The target was a DUF2795 domain-containing protein from Lentzea.

Target sequence: METTEEDGETELRQVLDDLSYPADKVRIVICAEVHDLGTDLRRRLHHLPHRRYTSPSEVLDALSSGTTRP

Starting nanobody (VHH), numbered sequentially along the chain: EVQLLESGGGEVQPGGSLRLSCAASGFTFSKYVMSWYRQAPGKQREWVSTITVLLSALYAESVKGRFTISRDNAKNTLYLQMSSLRAEDTAVYYCAKIRYELVPRKVTFGDDLYWGQGTLVTVKP

The two are predicted to dock like this:
């Protein structure tokens, strides 16, 4: 994965903080689009497992683990 | 009043194709994310696909590579192109509007979706 993780993580956290939980993958992607999150991060969100997420931390953990996959 | 009218369902052989349409009215179609769901007899309703305002498409794993969601904002119409159809795709397909409100830089989602009446797709063995 590319070296923009820290900037992307900060931007993503800000977006995820504005989301109401629990949220599924679809809601996360909508929120990211509304907030004009960068294309790279939006692509990563598209590969999240399709399940319910209960917090921003849970989403971020899934993305960190998801560098290996969905 | 939000209205969603699905059409295009029918009978098809395995491996066949169908295109579903959903005519939308009563809201600003281009501002909302739209989804397709389906419900087979005796089963729970299942998410199939979602298309966003920026035309990003998401698919359930079971239909990925076979179904294509699209929208025509000028015609207030949502589409689902289905190909390589299988018996397990037999279901009533529902057009759905995701319920949310946008306050500047903030999105709030409702718990329920607005639903159409559904259109039946039958894939014969």
């Amino acid at each position: 994965m590319e070296t923009t993780e820290e900037d992307g993580e900060t931007e993503l956290r800000q977006v995820l903080d504005d989301l109401s939980y629990p949220a599924d993958k679809v809601r996360i992607v909508i929120c990211a689009e509304v907030h004009d999150l960068g294309t790279d991060l939006r692509r990563r969100l598209h590969h999240l497992p399709h399940r319910r997420y209960t917090s921003p931390s849970e989403v971020l953990d899934a993305l960190s683990s998801g560098t290996t996959r969905p | 009043e939000v209205q969603l009218l699905e059409s295009g369902g029918g009978e098809v052989q395995p491996g066949g194709s169908l295109r579903l349409s959903c005519a939308a009215s009563g809201f600003t179609f281009s501002k909302y994310v739209m989804s397709w769901y389906r419900q087979a007899p005796g089963k729970q309703r299942e998410w199939v696909s979602t298309i966003t305002v920026l035309l990003s498409a998401l698919y359930a794993e079971s239909v990925k590579g076979r179904f294509t969601i699209s929208r025509d904002n000028a015609k207030n119409t949502l589409y689902l192109q289905m190909s390589s159809l299988r018996a397990e795709d037999t279901a009533v397909y529902y057009c759905a509007k995701i319920r949310y409100e946008l306050v500047p830089r903030k999105v709030t989602f409702g718990d329920d979706l607005y639903w159409g009446q559904g259109t039946l797709v039958t894939v014969k063995p």

All structures and binding outcomes here were predicted from computed models of the complex, and none was measured.

## Design 1: Asp111Asn

Asp111Asn removed the charge from a CDR3 residue that only grazed target Arg27. Predicted affinity was essentially unchanged, and the starting design remained the running best. Asn111 had no lasting contact with the target, and binder Leu54 lost its backbone hydrogen bond to target Glu33. The charge apparently contributed little in this background.

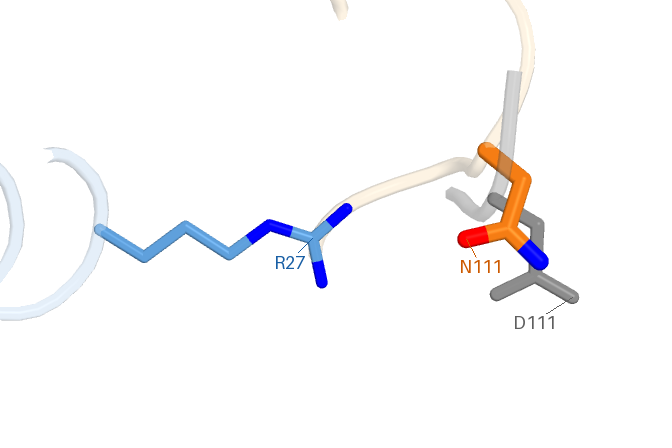
Asp111Asn beside target Arg27, with the old side chain in gray, the new one in orange and the target residue in blue. Throughout, dashed lines are the polar contacts of just the one model drawn; the description keeps to bonds found in a majority of the models.

## Design 2: Gly110Asp

Gly110Asp added an acidic side chain in CDR3, where the glycine backbone hydrogen-bonded to target Arg27. The design was predicted to bind better and became the running best.

Asp110 lost that hydrogen bond and only brushed Arg27, but other contacts along the loop changed. Binder Tyr100 now packed against target Val34, and binder Arg105 lay against target Asp18 and formed a salt bridge with it. Binder Ile98 and Val107 lost their packing on target Ile30 and Val34, respectively. The benefit probably came from a shift in the loop once its flexible glycine was replaced.

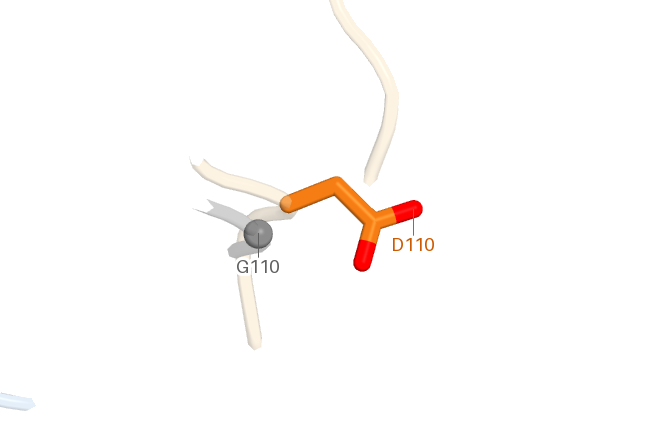
Gly110Asp, with no target residue near enough to be drawn.

## Design 3: Thr108Ile

Thr108Ile made a CDR3 residue at the edge of target Ser20 larger and nonpolar. The predicted effect was negative, and the mutation was dropped. Ile108 found no stable partner. Several starting contacts returned, while binder Tyr100 left target Val34 and binder Arg105 lost its packing on target Asp18 and its backbone hydrogen bond to target His35. The loop seemed to have slipped back toward its earlier arrangement.

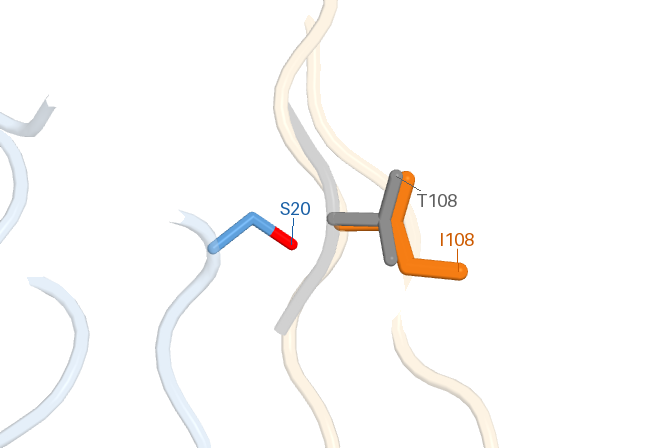
Thr108Ile beside target Ser20.

## Design 4: Asp110Phe

Asp110Phe put an aromatic ring in place of the CDR3 aspartate that brushed target Arg27. Predicted affinity decreased, so Asp110 stayed. Phe110 also made only marginal contact with Arg27. Binder Val107 regained target Val34, but binder Tyr100 lost it, and binder Arg105 lost its packing and salt bridge with target Asp18. Replacing glycine was evidently not enough, and aspartate's size or charge may have mattered to the loop's shape.

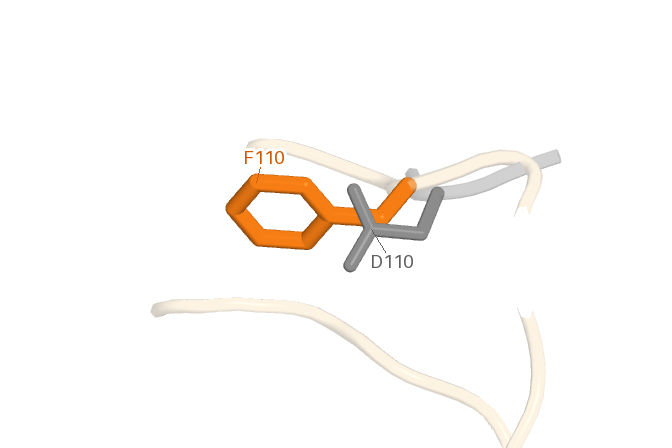
Asp110Phe, with no target residue close enough to show.

## Design 5: Val53Lys

Val53Lys placed a long, positive side chain in CDR2, where valine lightly touched target Glu33. The design was predicted to bind far worse and was set aside. The complex could not be modelled reliably, so no contacts explained the loss. Despite the nearby acid, lysine may have been unable to replace a compact valine in shaping the loop.

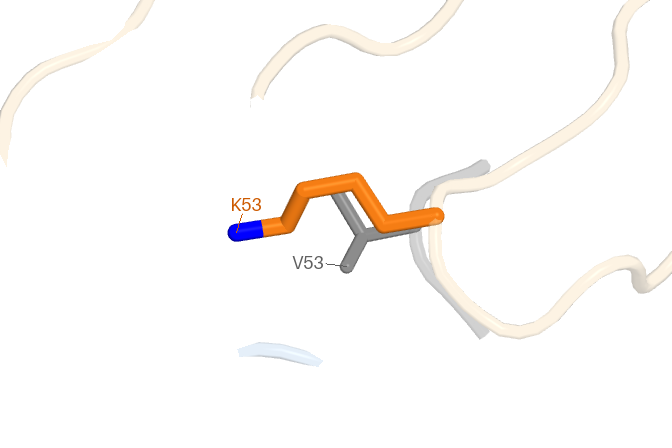
Val53Lys, with no target residue within drawing range.

## Design 6: Arg105Tyr

Arg105Tyr replaced a CDR3 arginine that packed against target Asp18 and His35, with a salt bridge to the former and a backbone hydrogen bond to the latter. Predicted affinity decreased, and the running best was unchanged. Tyr105 only skimmed Asp18, probably because a neutral ring could not reproduce the charge pairing.

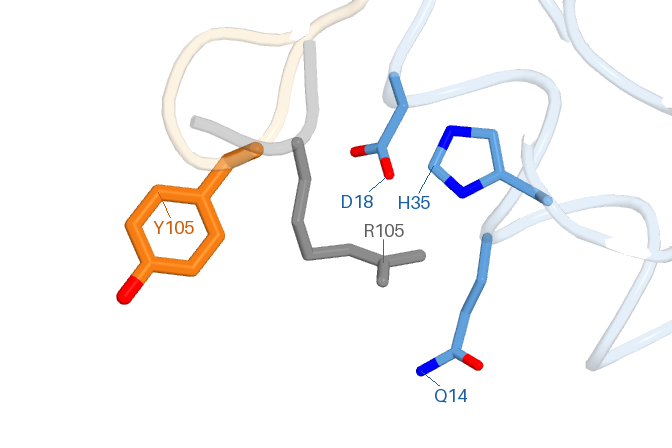
Arg105Tyr with target Gln14, Asp18 and His35.

## Design 7: Arg105Gly

Arg105Gly removed the same side chain from its place against target Asp18 and His35. This design was also predicted to bind worse, and arginine was retained. Gly105 kept only a faint contact with Asp18. Since both a large and a minimal neutral residue fell short, arginine's charge and reach were likely what counted.

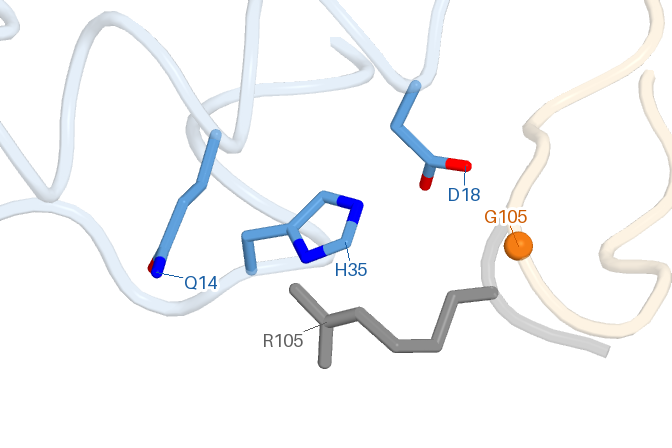
Arg105Gly with target Gln14, Asp18 and His35.

## Design 8: Thr50Ile

Thr50Ile enlarged a CDR2 residue that rested on target Val26, in a helix. The predicted effect was strongly negative, and the mutation was not kept. No dependable binding pose emerged. Although isoleucine is chemically suited to a valine partner, the space may have been too tight, or the threonine hydroxyl may have supported the binder's own structure.

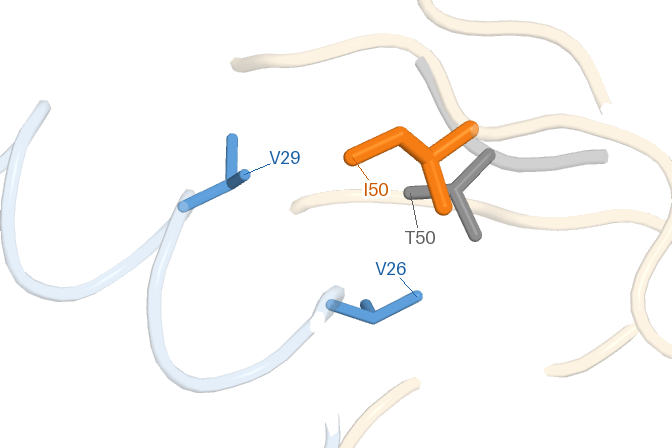
Thr50Ile with target Val26 and Val29.

## Design 9: Thr52Tyr

Thr52Tyr changed a CDR2 threonine that both packed against and hydrogen-bonded to target Glu33. Predicted affinity decreased sharply, leaving the running best in place. The binder could no longer be placed with confidence. Tyrosine carries its hydroxyl much farther from the backbone, so it probably missed the hydrogen bond and crowded the target helix.

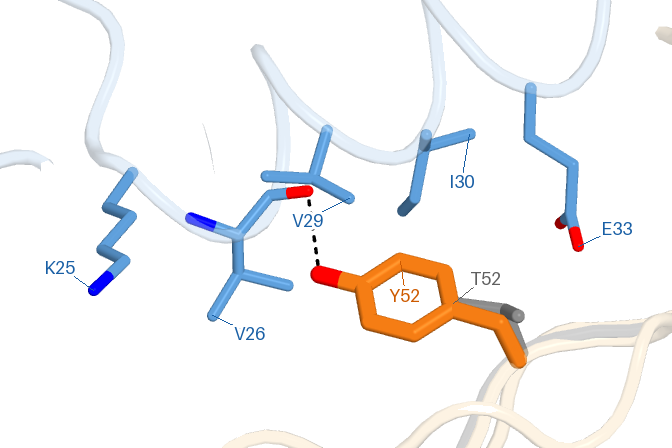
Thr52Tyr with target Lys25, Val26, Val29, Ile30 and Glu33.

## Design 10: Phe109Val

Phe109Val shrank the CDR3 residue that sat against target Leu19, Arg27 and Ile30. The design was predicted to bind much worse and was dropped. Its modelled pose was unreliable. Valine is hydrophobic, but was probably too short to cover the patch that the ring had spanned.

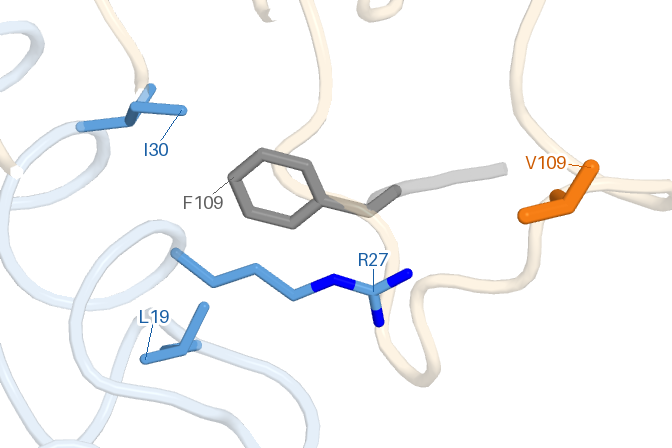
Phe109Val, laid onto the earlier design's pose, with target Leu19, Arg27 and Ile30.

## Design 11: Leu54Gln

Leu54Gln introduced an amide in CDR2, where leucine lay against target Glu33. A large decrease in predicted affinity followed, and leucine stayed. With no trustworthy model of the complex, the cause was uncertain. Leucine may have covered the nonpolar stem of Glu33 and sheltered nearby hydrogen bonds, which glutamine would do less well.

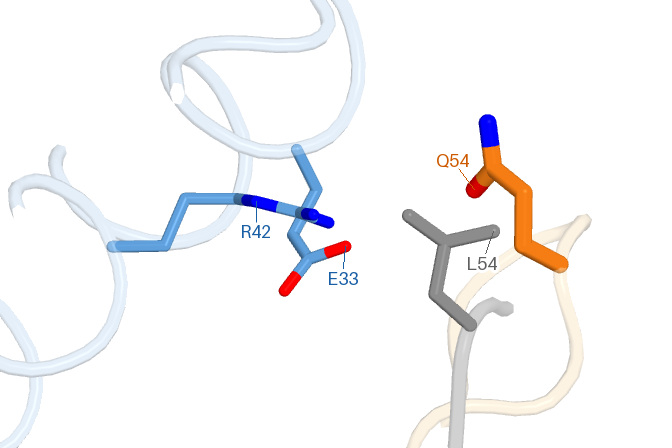
Leu54Gln with target Glu33 and Arg42.

## Design 12: Leu58His

Leu58His put a polar ring in place of a CDR2 leucine nestled against target Val26, Val29 and His46. The predicted effect was large and negative, so the running best stood. There was no well-defined pose to inspect. Burying histidine's nitrogens against the valines would probably cost hydration with little in return.

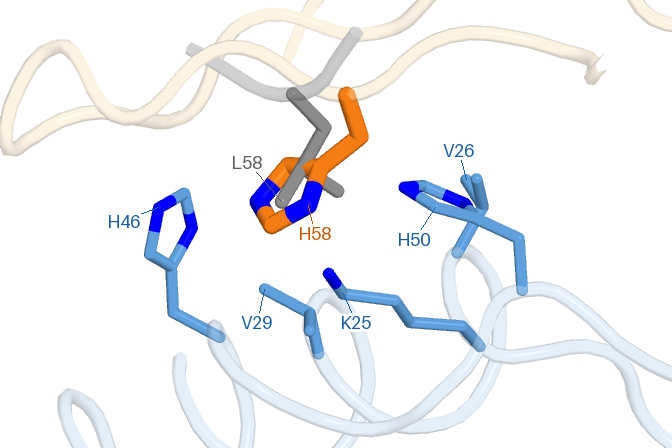
Leu58His with target Lys25, Val26, Val29, His46 and His50.

## Design 13: Phe109Trp

Phe109Trp enlarged the CDR3 ring that contacted target Leu19, Arg27 and Ile30. The design was predicted to bind far worse and was discarded. It gave no convincing complex. Together with the valine result, this suggested a site closely matched to phenylalanine's size and shape.

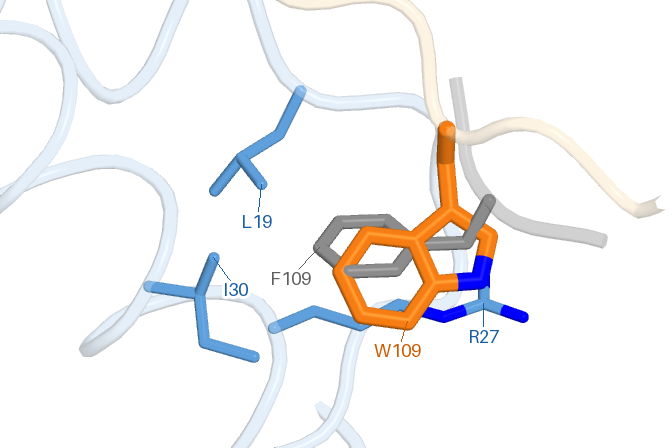
Phe109Trp with target Leu19, Arg27 and Ile30.

## Design 14: Lys31Ser

Lys31Ser shortened and neutralized a CDR1 residue that had no persistent target contact. The predicted effect was about neutral, and the mutation was not carried forward. Ser31 did not engage the target either, consistent with a position outside the interface.

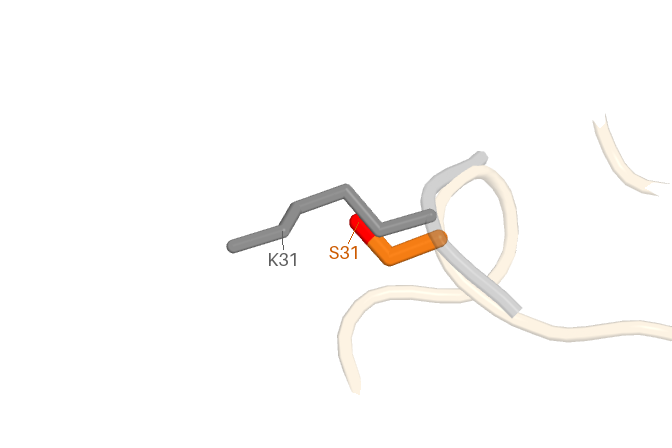
Lys31Ser, with no target residue near enough to appear.

## Design 15: Tyr32Asn

Tyr32Asn exchanged a CDR1 ring, also without a regular target contact, for a small amide. Predicted affinity increased, and Tyr32Asn+Gly110Asp became the running best. Asn32 gained no steady partner on the target, so the contacts did not explain the result. An indirect effect on the neighbouring loops was one possibility.

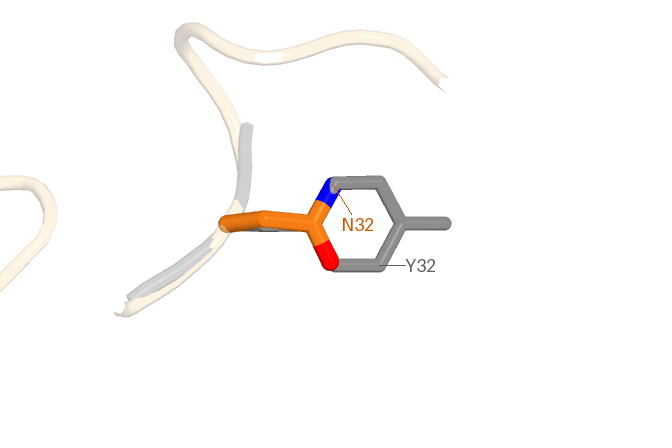
Tyr32Asn, with no target residue close enough to be drawn.

## Design 16: Leu102Arg

Leu102Arg brought a charge to a CDR3 position that packed against target Val34. The design was predicted to bind worse, and leucine was retained. Arg102 still lay against Val34. However, binder Arg105 lost its packing on target Asp18 and its backbone hydrogen bond to target His35, and the backbone pairing between binder Val107 and target Ser20 disappeared. The extra length or charge probably disturbed the rest of the loop.

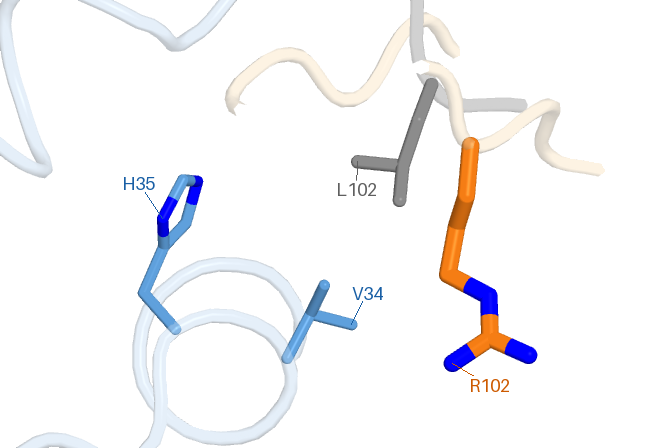
Leu102Arg with target Val34 and His35.

## Design 17: Phe109Tyr

Phe109Tyr added a hydroxyl to the CDR3 ring lying against target Leu19, Arg27 and Ile30. Predicted affinity decreased steeply, and the running best was unchanged. No reliable pose was obtained. The hydroxyl may have lacked room or a hydrogen-bond partner, which agreed with the valine and tryptophan results in pointing to a snug, largely nonpolar site.

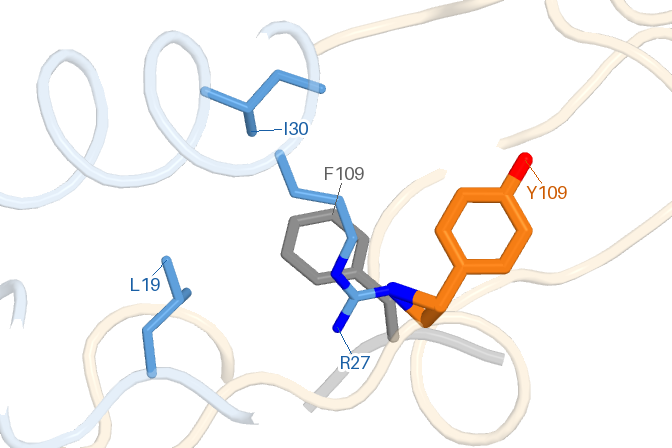
Phe109Tyr with target Leu19, Arg27 and Ile30.

## Design 18: Ser56Ala

Ser56Ala removed a CDR2 hydroxyl that hydrogen-bonded to target Glu33. The predicted effect was positive, making this the running best. Ala56 gave up the hydrogen bond and packed against target His46. Binder Thr52 and the Leu54 backbone hydrogen-bonded to Glu33 in this model, so the serine was plausibly dispensable and a small nonpolar contact worth more.

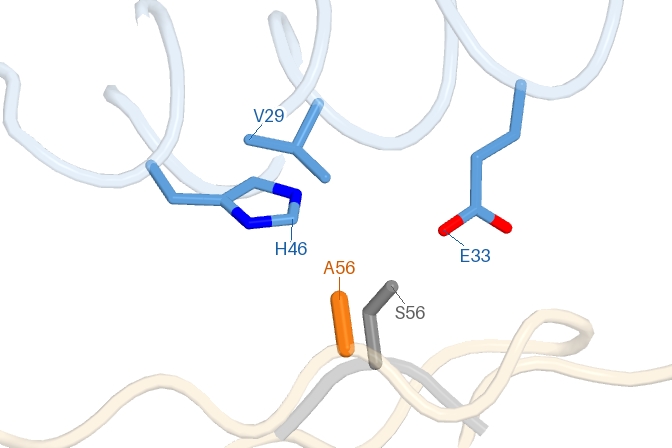
Ser56Ala with target Val29, Glu33 and His46.

## Overall best design

The best of the series was Tyr32Asn+Ser56Ala+Gly110Asp. It was predicted to bind far better than the starting design, and its interface was modelled with confidence.

Final sequence: EVQLLESGGGEVQPGGSLRLSCAASGFTFSKNVMSWYRQAPGKQREWVSTITVLLAALYAESVKGRFTISRDNAKNTLYLQMSSLRAEDTAVYYCAKIRYELVPRKVTFDDDLYWGQGTLVTVKP

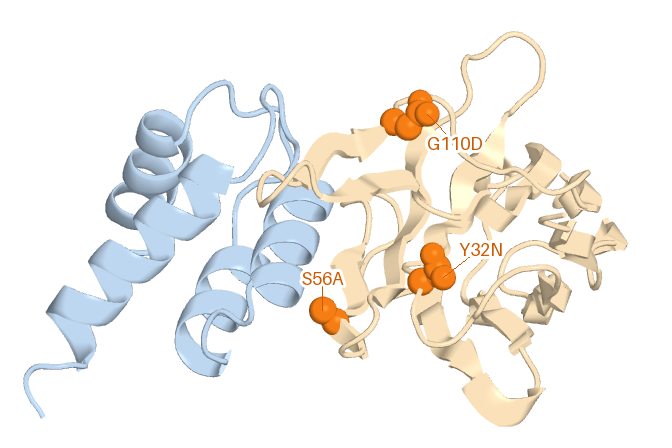
The whole final complex, with the target in pale blue, the binder in pale orange and the side chains of Tyr32Asn+Ser56Ala+Gly110Asp as orange spheres.

## What this target wants from a binder

In CDR2, the predictions favored compact or aliphatic side chains against the target's helices: Thr50 on target Val26, Ala56 on target His46, and Leu58 across target Lys25, Val26, Val29 and His46. Target Glu33 was best served by the short hydroxyl side chain of binder Thr52 and by binder Leu54, with valine preferred to lysine between them. Binder Val33 on target Ile30, and binder Trp47 on target Val26 and His50, added packing but were never varied.

In CDR3, the predictions favored phenylalanine at 109 against target Leu19, Arg27 and Ile30, arginine at 105 paired with target Asp18, and leucine at 102 on target Val34. In the final model, binder Tyr100 also covered target Ile30 and Val34, binder Val107 paired its backbone with those of target Asp18 and Ser20, and binder Asp111 formed a salt bridge with target Arg27. Binder Asn32, Thr108 and Asp110 were preferred despite little or no direct contact, possibly through loop shape.

The predictions argued most strongly against resizing binder Phe109 or adding a hydroxyl to it, adding bulk at binder positions 50 and 52, and placing polar or charged side chains at 53, 54 and 58. They also disfavored removing binder Arg105 or making CDR3 mutations that loosened its contact with target Asp18.